# Mutating a nanobody against an Escherichia coli DUF1870 family protein

Target sequence: MNAYELQALRHIFAMTIDECATWIAQTGDSESWRQWENGKCAIPDRVVEQLLAMRQQRKKHLHAIIEKVMTPTY

Starting nanobody (VHH) sequence: QVQLQESGGGSVQAGGSLKLSCAASGRTSSLYPMGWFRQAPGQDREFVATIAYGGNTFYADSVKGRFTISRDNAKNTGYLQMNSLKPEDTAVYYCAALLPFGGRGSFMPLYWGQGTQVTVSS

Folding the sequences together gives this model.
């Protein structure tokens, strides 16, 4: 995962940098998060793992919505 | 794969206190904020509180000032100290491993404990 992918995922999740530092990185260190998005520092593996889990759950949620729309009920 | 085991439930009189514990196990248990939900009979599960690995907390308005969430990262265990208990706090309390699901305190529970009963008599 690179800095551009990180920033894109944050916008997809509709989260601020402060919220990401608090609930994804779980450090409360917003400056480190900014440095990851600017490409100044490597993203920690545990943060990448959590982001991938969040993306997978969002994909599952969207898939369930699409199935309901594509399968009309009487 | 996260396993969660609640303990500390029971019966108390209104105004009393209880402390719930949630022992987490599993390879990824430290990746997630830990939280508590509760379910009264005939109602949906209601968010109570959550705590990040780094100690930041978020509470439902109905419990602010009465409940305190904490965690011991060395023991991989979370706690919910419940003070000034009211009959309306009567519910099954569930520990959960949470995944952020948007901003403004939006979380998706991924893993649940089995629940522990809390009964508050008037």
């Amino acid at each position: 995962m690179n800095a551009y992918e990180l920033q894109a995922l944050r916008h997809i999740f509709a989260m601020t940098i402060d919220e990401c530092a608090t609930w994804i990185a779980q450090t409360g260190d917003s400056e480190s998060w900014r440095q990851w998005e600017n490409g100044k520092c490597a993203i920690p593996d545990r943060v990448v793992e959590q982001l991938l889990a969040m993306r997978q759950q969002r994909k599952k949620h969207l898939h369930a919505i699409i199935e309901k729309v594509m399968t009309p009920t009487y | 794969q996260v396993q969660l085991q609640e303990s500390g439930g029971g019966s108390v009189q209104a105004g009393g206190s209880l402390k719930l514990s949630c022992a987490a196990s599993g390879r990824t248990s430290s990746l997630y904020p830990m939280g508590w939900f509760r379910q009264a009979p005939g109602q949906d599960r209601e968010f109570v509180a959550t705590i990040a690995y780094g100690g930041n907390t978020f509470y439902a308005d109905s419990v602010k000032g009465r409940f305190t969430i904490s965690r011991d990262n060395a023991k991989n265990t979370g706690y919910l100290q419940m003070n000034s208990l009211k009959p309306e706090d009567t519910a099954v309390y569930y520990c959960a491993a949470l995944l952020p699901f948007g901003g403004r305190g939006s979380f998706m529970p991924l893993y649940w404990g089995q629940g522990t009963q809390v009964t508050v008599s008037s």

The site combines helical residues of the target (F13, E19, T22 to I24, and a stretch from E49 to H61) with loop residues (A14, M15, Q26 to G28). At the start, the nanobody's CDR1 and CDR2 gather around target W23 and Q26, while CDR3 reaches from E19 across to H61.

Each round mutates the running best, and nanobody numbering is sequential along the chain. All structures and effects here come from computation and interface scoring, with none measured by experiment.

## 1. G54E and G103Y

With G54E in CDR2 and G103Y in CDR3, predicted affinity is far lower than at the start. E54 keeps the backbone hydrogen bond to target Q26 and adds packing on Q26 and T27. Y103 loses the glycine's light contact with target M15 and E19, and nanobody R104 loses its backbone hydrogen bond to E19. A bulky ring may distort CDR3, though either mutation could be responsible.

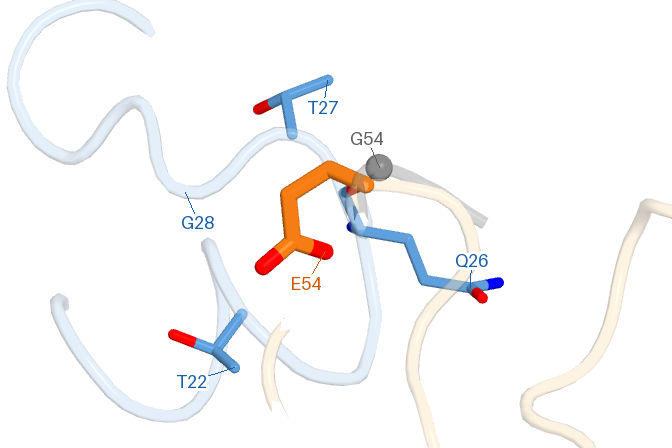
G54E beside target T22, Q26, T27 and G28, with the old side chain gray, the new one orange and target residues blue. Here and below, any dashes link polar atoms that lie close in one sampled model; the text goes by what most predictions agree on, which may be fewer bonds.

## 2. Y32H

Y32H, in CDR1, scores above the starting design and becomes the running best. The tyrosine only grazes target Q26, and the histidine grazes both Q26 and Q50. A smaller polar ring may sit more comfortably beside these glutamines, but such faint contacts do not really explain the gain.

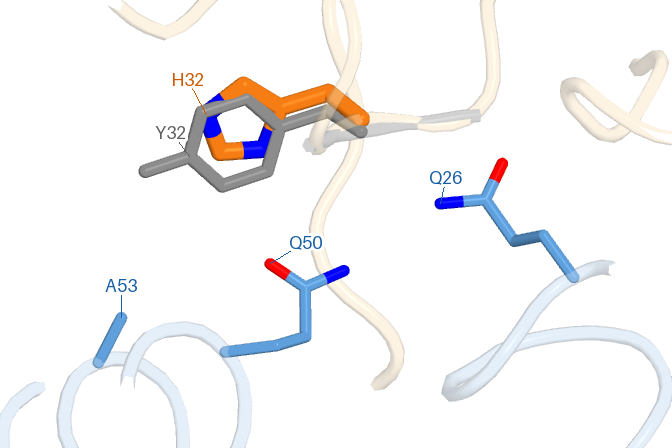
Y32H with target Q26, Q50 and A53.

## 3. G54A and F101L

G54A in CDR2 and F101L in CDR3 leave predicted affinity about level, and neither is kept. A54 preserves the backbone bond to target Q26 and packs on T27, while nanobody S30 gains a backbone bond to Q26. However, F101 lay against target Q57, R58 and H61, whereas leucine merely brushes F13 and Q57. Nanobody L110 also stops packing on Q57. Gains and losses may cancel.

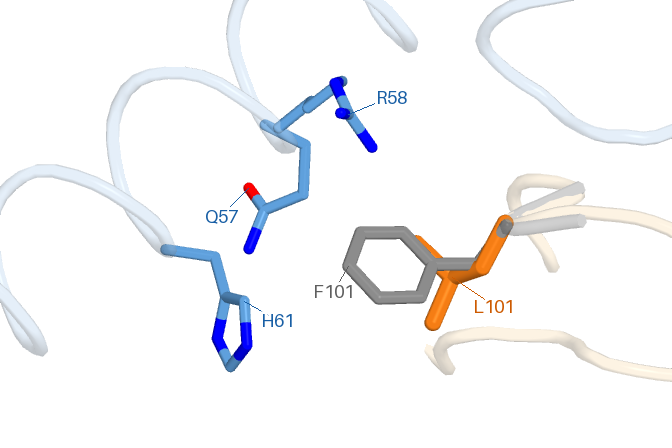
F101L with target Q57, R58 and H61.

## 4. I51L

The CDR2 mutation I51L makes the nanobody far less likely to bind, by the model. I51 has only marginal contact with target W23, yet the variant cannot be placed reliably on the target. This position usually points into a nanobody's core, so moving the side chain's branch may unsettle the neighbours that meet W23.

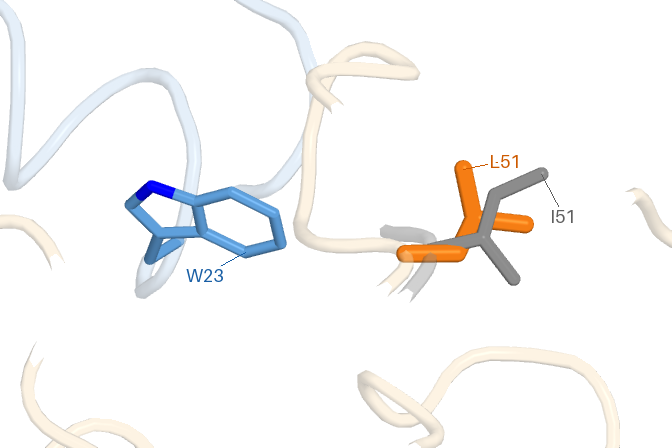
I51L laid onto the earlier design's pose, near target W23.

## 5. T50L and R104Y

Combining T50L in CDR2 with R104Y in CDR3 gives a design far inferior by the score. L50 still packs on target W23, and Y104 retains the backbone hydrogen bond to E19, but the nanobody shifts on the target. Leucine may crowd the tryptophan, or the loss of a positive charge near acidic E19 may matter. The pair cannot separate these possibilities.

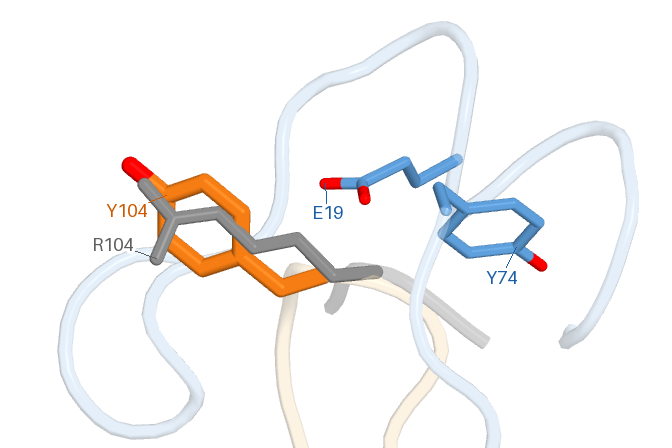
R104Y with target E19 and Y74.

## 6. P33L and F107P

P33L in CDR1 together with F107P in CDR3 scores far below the running best. P33 packs on target W23 and Q26, and F107 also rests on W23. With both replaced, the model finds no dependable binding arrangement. Removing one proline and introducing another could reshape both loops, besides taking an aromatic partner from the tryptophan.

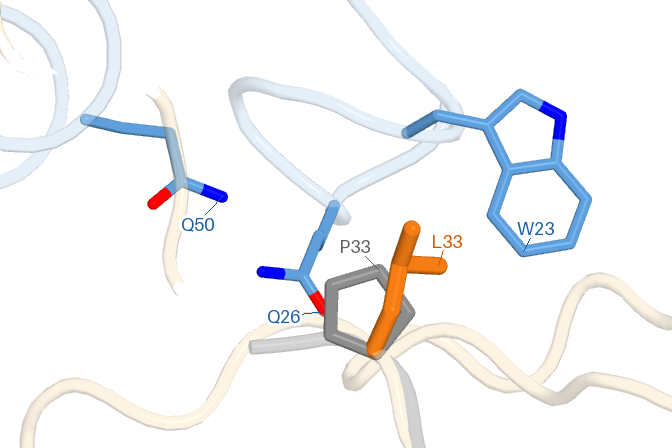
P33L superimposed on the earlier design's pose, with target W23, Q26 and Q50.

## 7. N56I

Predicted affinity is lower with N56I in CDR2. Asparagine and isoleucine both pack on target T22, so the contacts offer no clear explanation. One possibility is that a branched, hydrophobic side chain restricts the CDR2 turn without finding any new surface to cover.

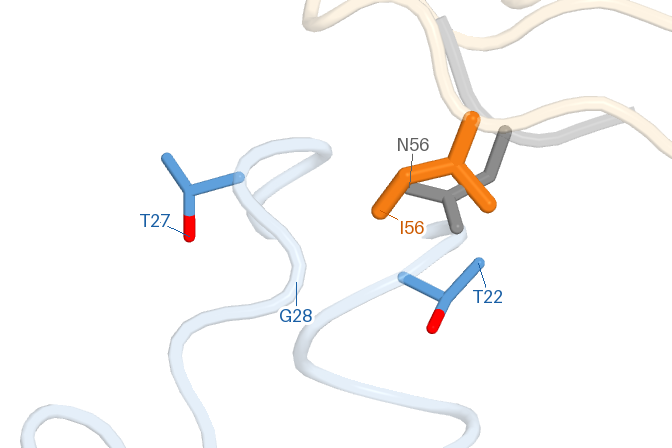
N56I with target T22, T27 and G28.

## 8. H32L and A52L

The variant carrying H32L in CDR1 and A52L in CDR2 is far less likely to bind, by the model, and its placement is uncertain. H32 only skims target Q26 and Q50, but A52 sits against W23 and Q26. Leucine plausibly overfills the space that alanine occupies, although losing the histidine may contribute too.

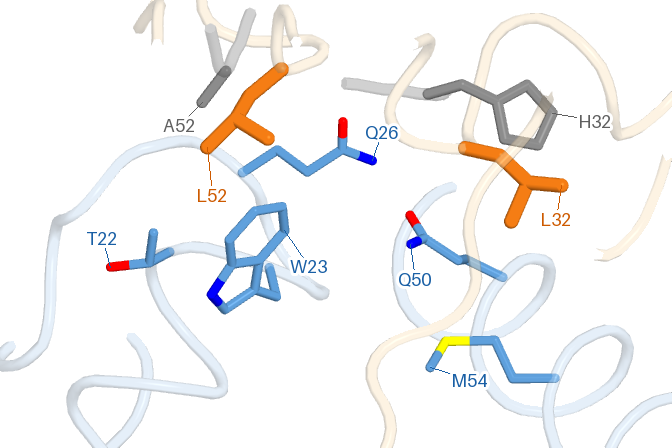
A52L and H32L with target T22, W23, Q26, Q50 and M54.

## 9. I51F and F58D

I51F and F58D, both in CDR2, score far below the running best. No convincing complex emerges. F58 packs on target W23, and a charged aspartate is a poor substitute against that broad ring. Position 51 hardly meets W23, but since even leucine is costly there, phenylalanine may be harmful in its own right.

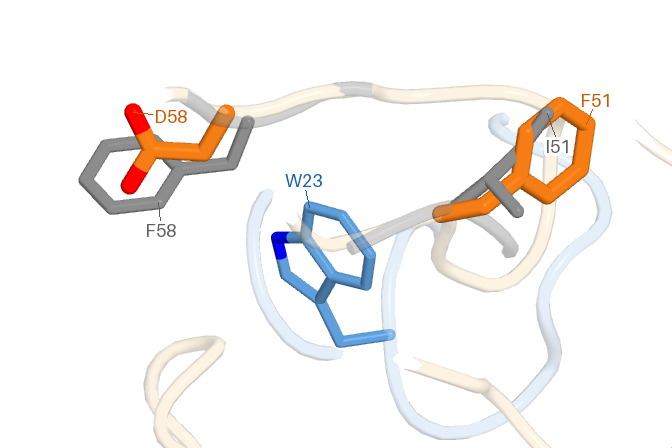
F58D and I51F laid onto the earlier design's pose, beside target W23.

## 10. S30N and Y53S

With S30N in CDR1 and Y53S in CDR2, the design is far inferior by the score. S30 lightly touches target Q26, while Y53 packs on it and hydrogen-bonds to it through the backbone. The variant has no trustworthy pose. Serine could keep a backbone bond but cannot replace the ring's surface, making Y53S a plausible, unproven cause.

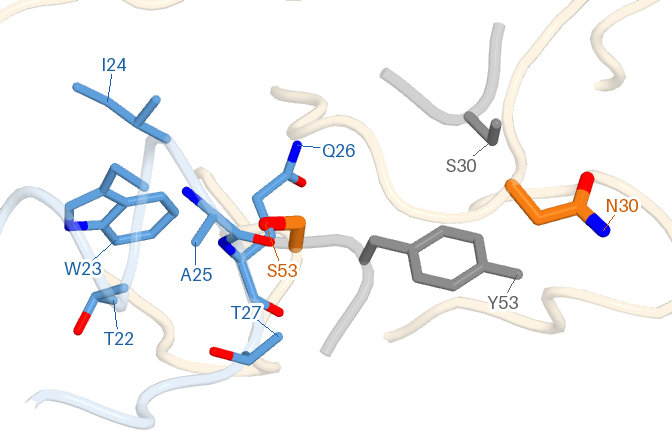
Y53S and S30N on the earlier design's pose, with target residues T22 through T27.

## 11. G102L

G102L, in CDR3, scores below the running best. The glycine lies at the edge of target F13 and M15, and leucine keeps only the faint F13 contact. Nearby, nanobody P100 stops packing on target I24. The added bulk seems to nudge the loop out of place instead of exploiting these hydrophobic neighbours.

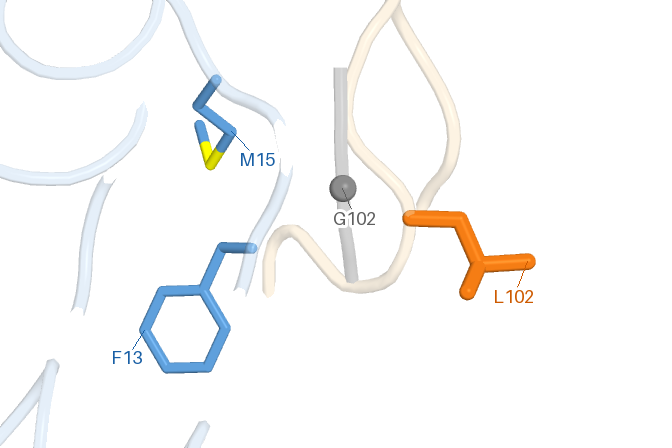
G102L with target F13 and M15.

## 12. L31N and G54H

Predicted affinity is higher with L31N in CDR1 and G54H in CDR2, and both are carried forward. L31 packed on charged target R46 and E49. N31 instead hydrogen-bonds to E49 and packs on Q50, keeping the backbone bonds to Q26 and Q50. An amide plausibly suits this polar patch better than leucine does.

H54 retains its backbone bond to target Q26 and adds packing on Q26 and T27, and nanobody S30 gains a backbone bond to Q26. Glutamate made the same contacts at position 54 in round 1, so that packing does not guarantee a gain, and the credit here belongs to the pair.

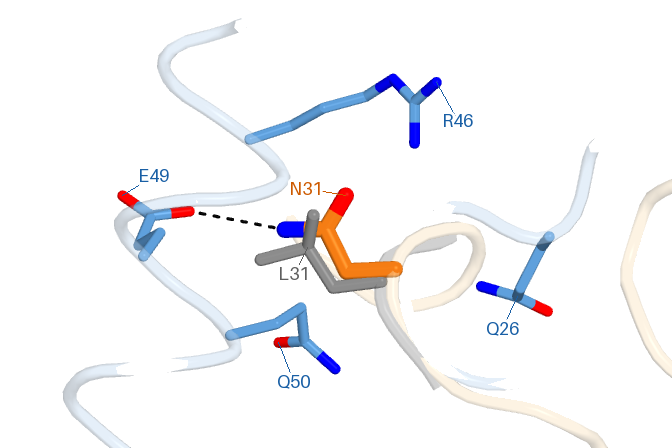
L31N with target Q26, R46, E49 and Q50.

## 13. A52S and N56G

The CDR2 pair A52S and N56G is superior by the score and joins the running best. S52 keeps alanine's packing on target W23 and Q26 and extends it to T22. G56 gives up packing on T22, only brushing it and W23. Nanobody N31 and L110 lose their packing on target Q50 and Q57, respectively.

Glycine may let the turn relax while serine takes over at T22. That would fit the poorer results with bulky residues in rounds 7 and 8, though neither new mutation is tested alone.

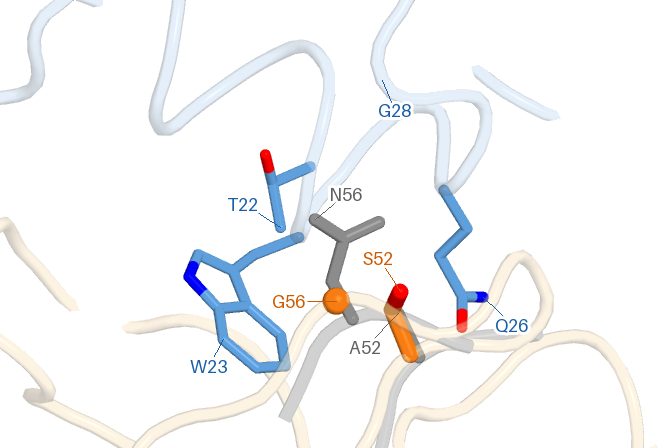
A52S and N56G with target T22, W23, Q26 and G28.

## 14. P100W and L110S

P100W and L110S, both in CDR3, make binding far less likely, by the model. P100 nestles against target W23, I24 and M54, whereas tryptophan keeps only M54. S110 loses leucine's light touch on Q57.

The surroundings rearrange. Nanobody F101 now packs on target W23, and L99 trades packing on M54 for a backbone bond to Q50. Nanobody S30 and N31 lose their backbone bonds to Q26 and Q50, respectively. The large ring probably fits the proline's niche poorly.

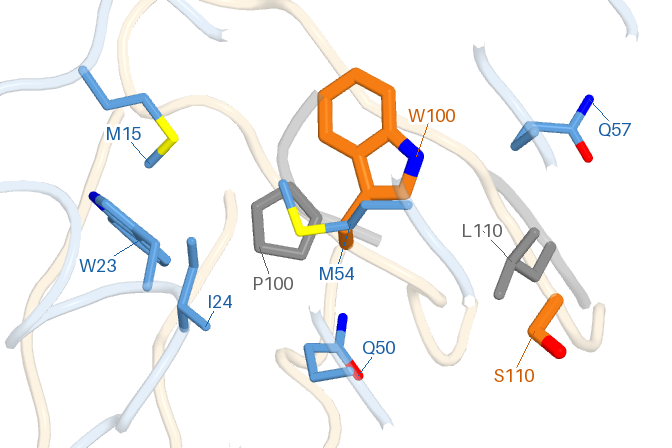
P100W and L110S with target M15, W23, I24, Q50, M54 and Q57.

## 15. P100Y

P100Y alone, in CDR3, gives far lower predicted affinity. Tyrosine keeps target W23 and I24, reaches M15 and E19, and hydrogen-bonds to E19, but leaves M54. Meanwhile nanobody R104 loses its backbone bond to E19, and F101 its packing on target F13. As with tryptophan, the likely lesson is that new contacts cannot make up for a compact proline that holds the loop in shape.

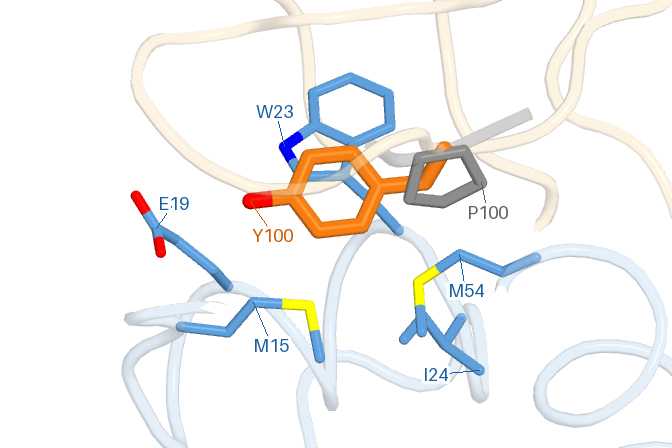
P100Y with target M15, E19, W23, I24 and M54.

## 16. Y53R and F107I

Y53R in CDR2 with F107I in CDR3 scores far below the running best. Y53 lay against target Q26 and F107 against W23, and without these rings the model cannot settle on a pose. This echoes rounds 6 and 10 and suggests that flat aromatic surfaces suit both spots, although each position is only ever changed alongside another.

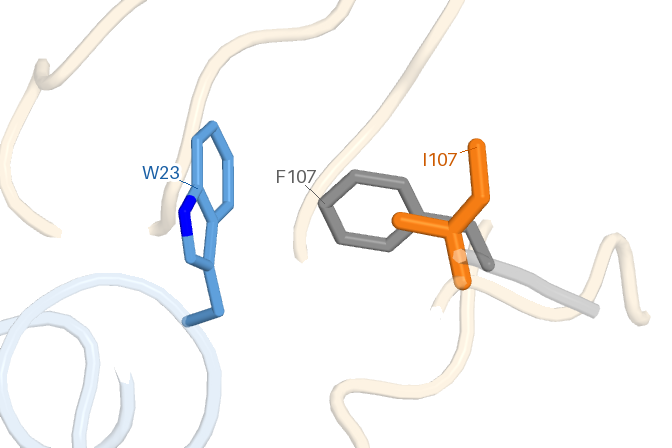
F107I laid onto the earlier design's pose, next to target W23.

## What this target wants from a binder

The best design overall comes from round 13 and carries L31N, Y32H, A52S, G54H and N56G. It scores far above the start, and its interface is predicted with confidence.

Final nanobody sequence: QVQLQESGGGSVQAGGSLKLSCAASGRTSSNHPMGWFRQAPGQDREFVATISYHGGTFYADSVKGRFTISRDNAKNTGYLQMNSLKPEDTAVYYCAALLPFGGRGSFMPLYWGQGTQVTVSS

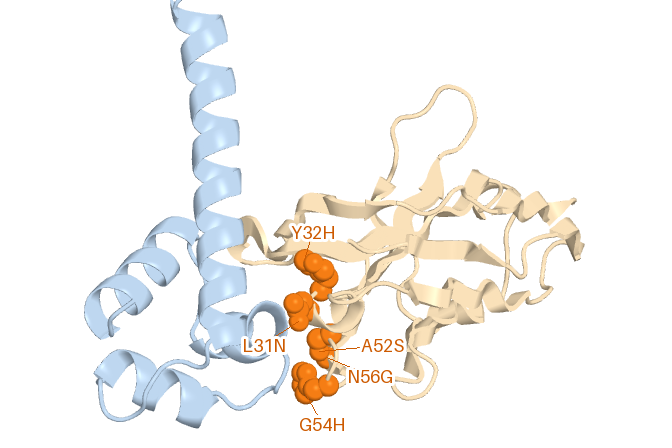
The whole final complex, with the target pale blue, the nanobody pale orange and the side chains that differ from the start as orange spheres.

The predictions favor a close fit around target W23, supplied by nanobody P33, T50, S52, F58, P100 and F107. Compact residues and the two phenylalanines appear to suit this cluster. Target Q26 is the polar anchor, held by backbone hydrogen bonds from nanobody S30, N31, Y53 and H54. The favored side chains nearby are polar at 31, histidine at 32 and 54, tyrosine at 53, and small at 52 and 56, though most of this evidence comes from paired mutations.

In CDR3, the predictions favor keeping the original loop. L99, F101 and M108 provide nonpolar packing around target Q57, and P100 fits against W23, I24 and M54. G103 and R104 make backbone bonds to target F13 and E19, respectively.

The clearest things to avoid, each computed as a single mutation, are leucine at 51, isoleucine at 56, leucine at 102 and tyrosine at 100. The paired mutations also caution against bulk at 52 and 103 and against removing the rings at 53, 58 and 107.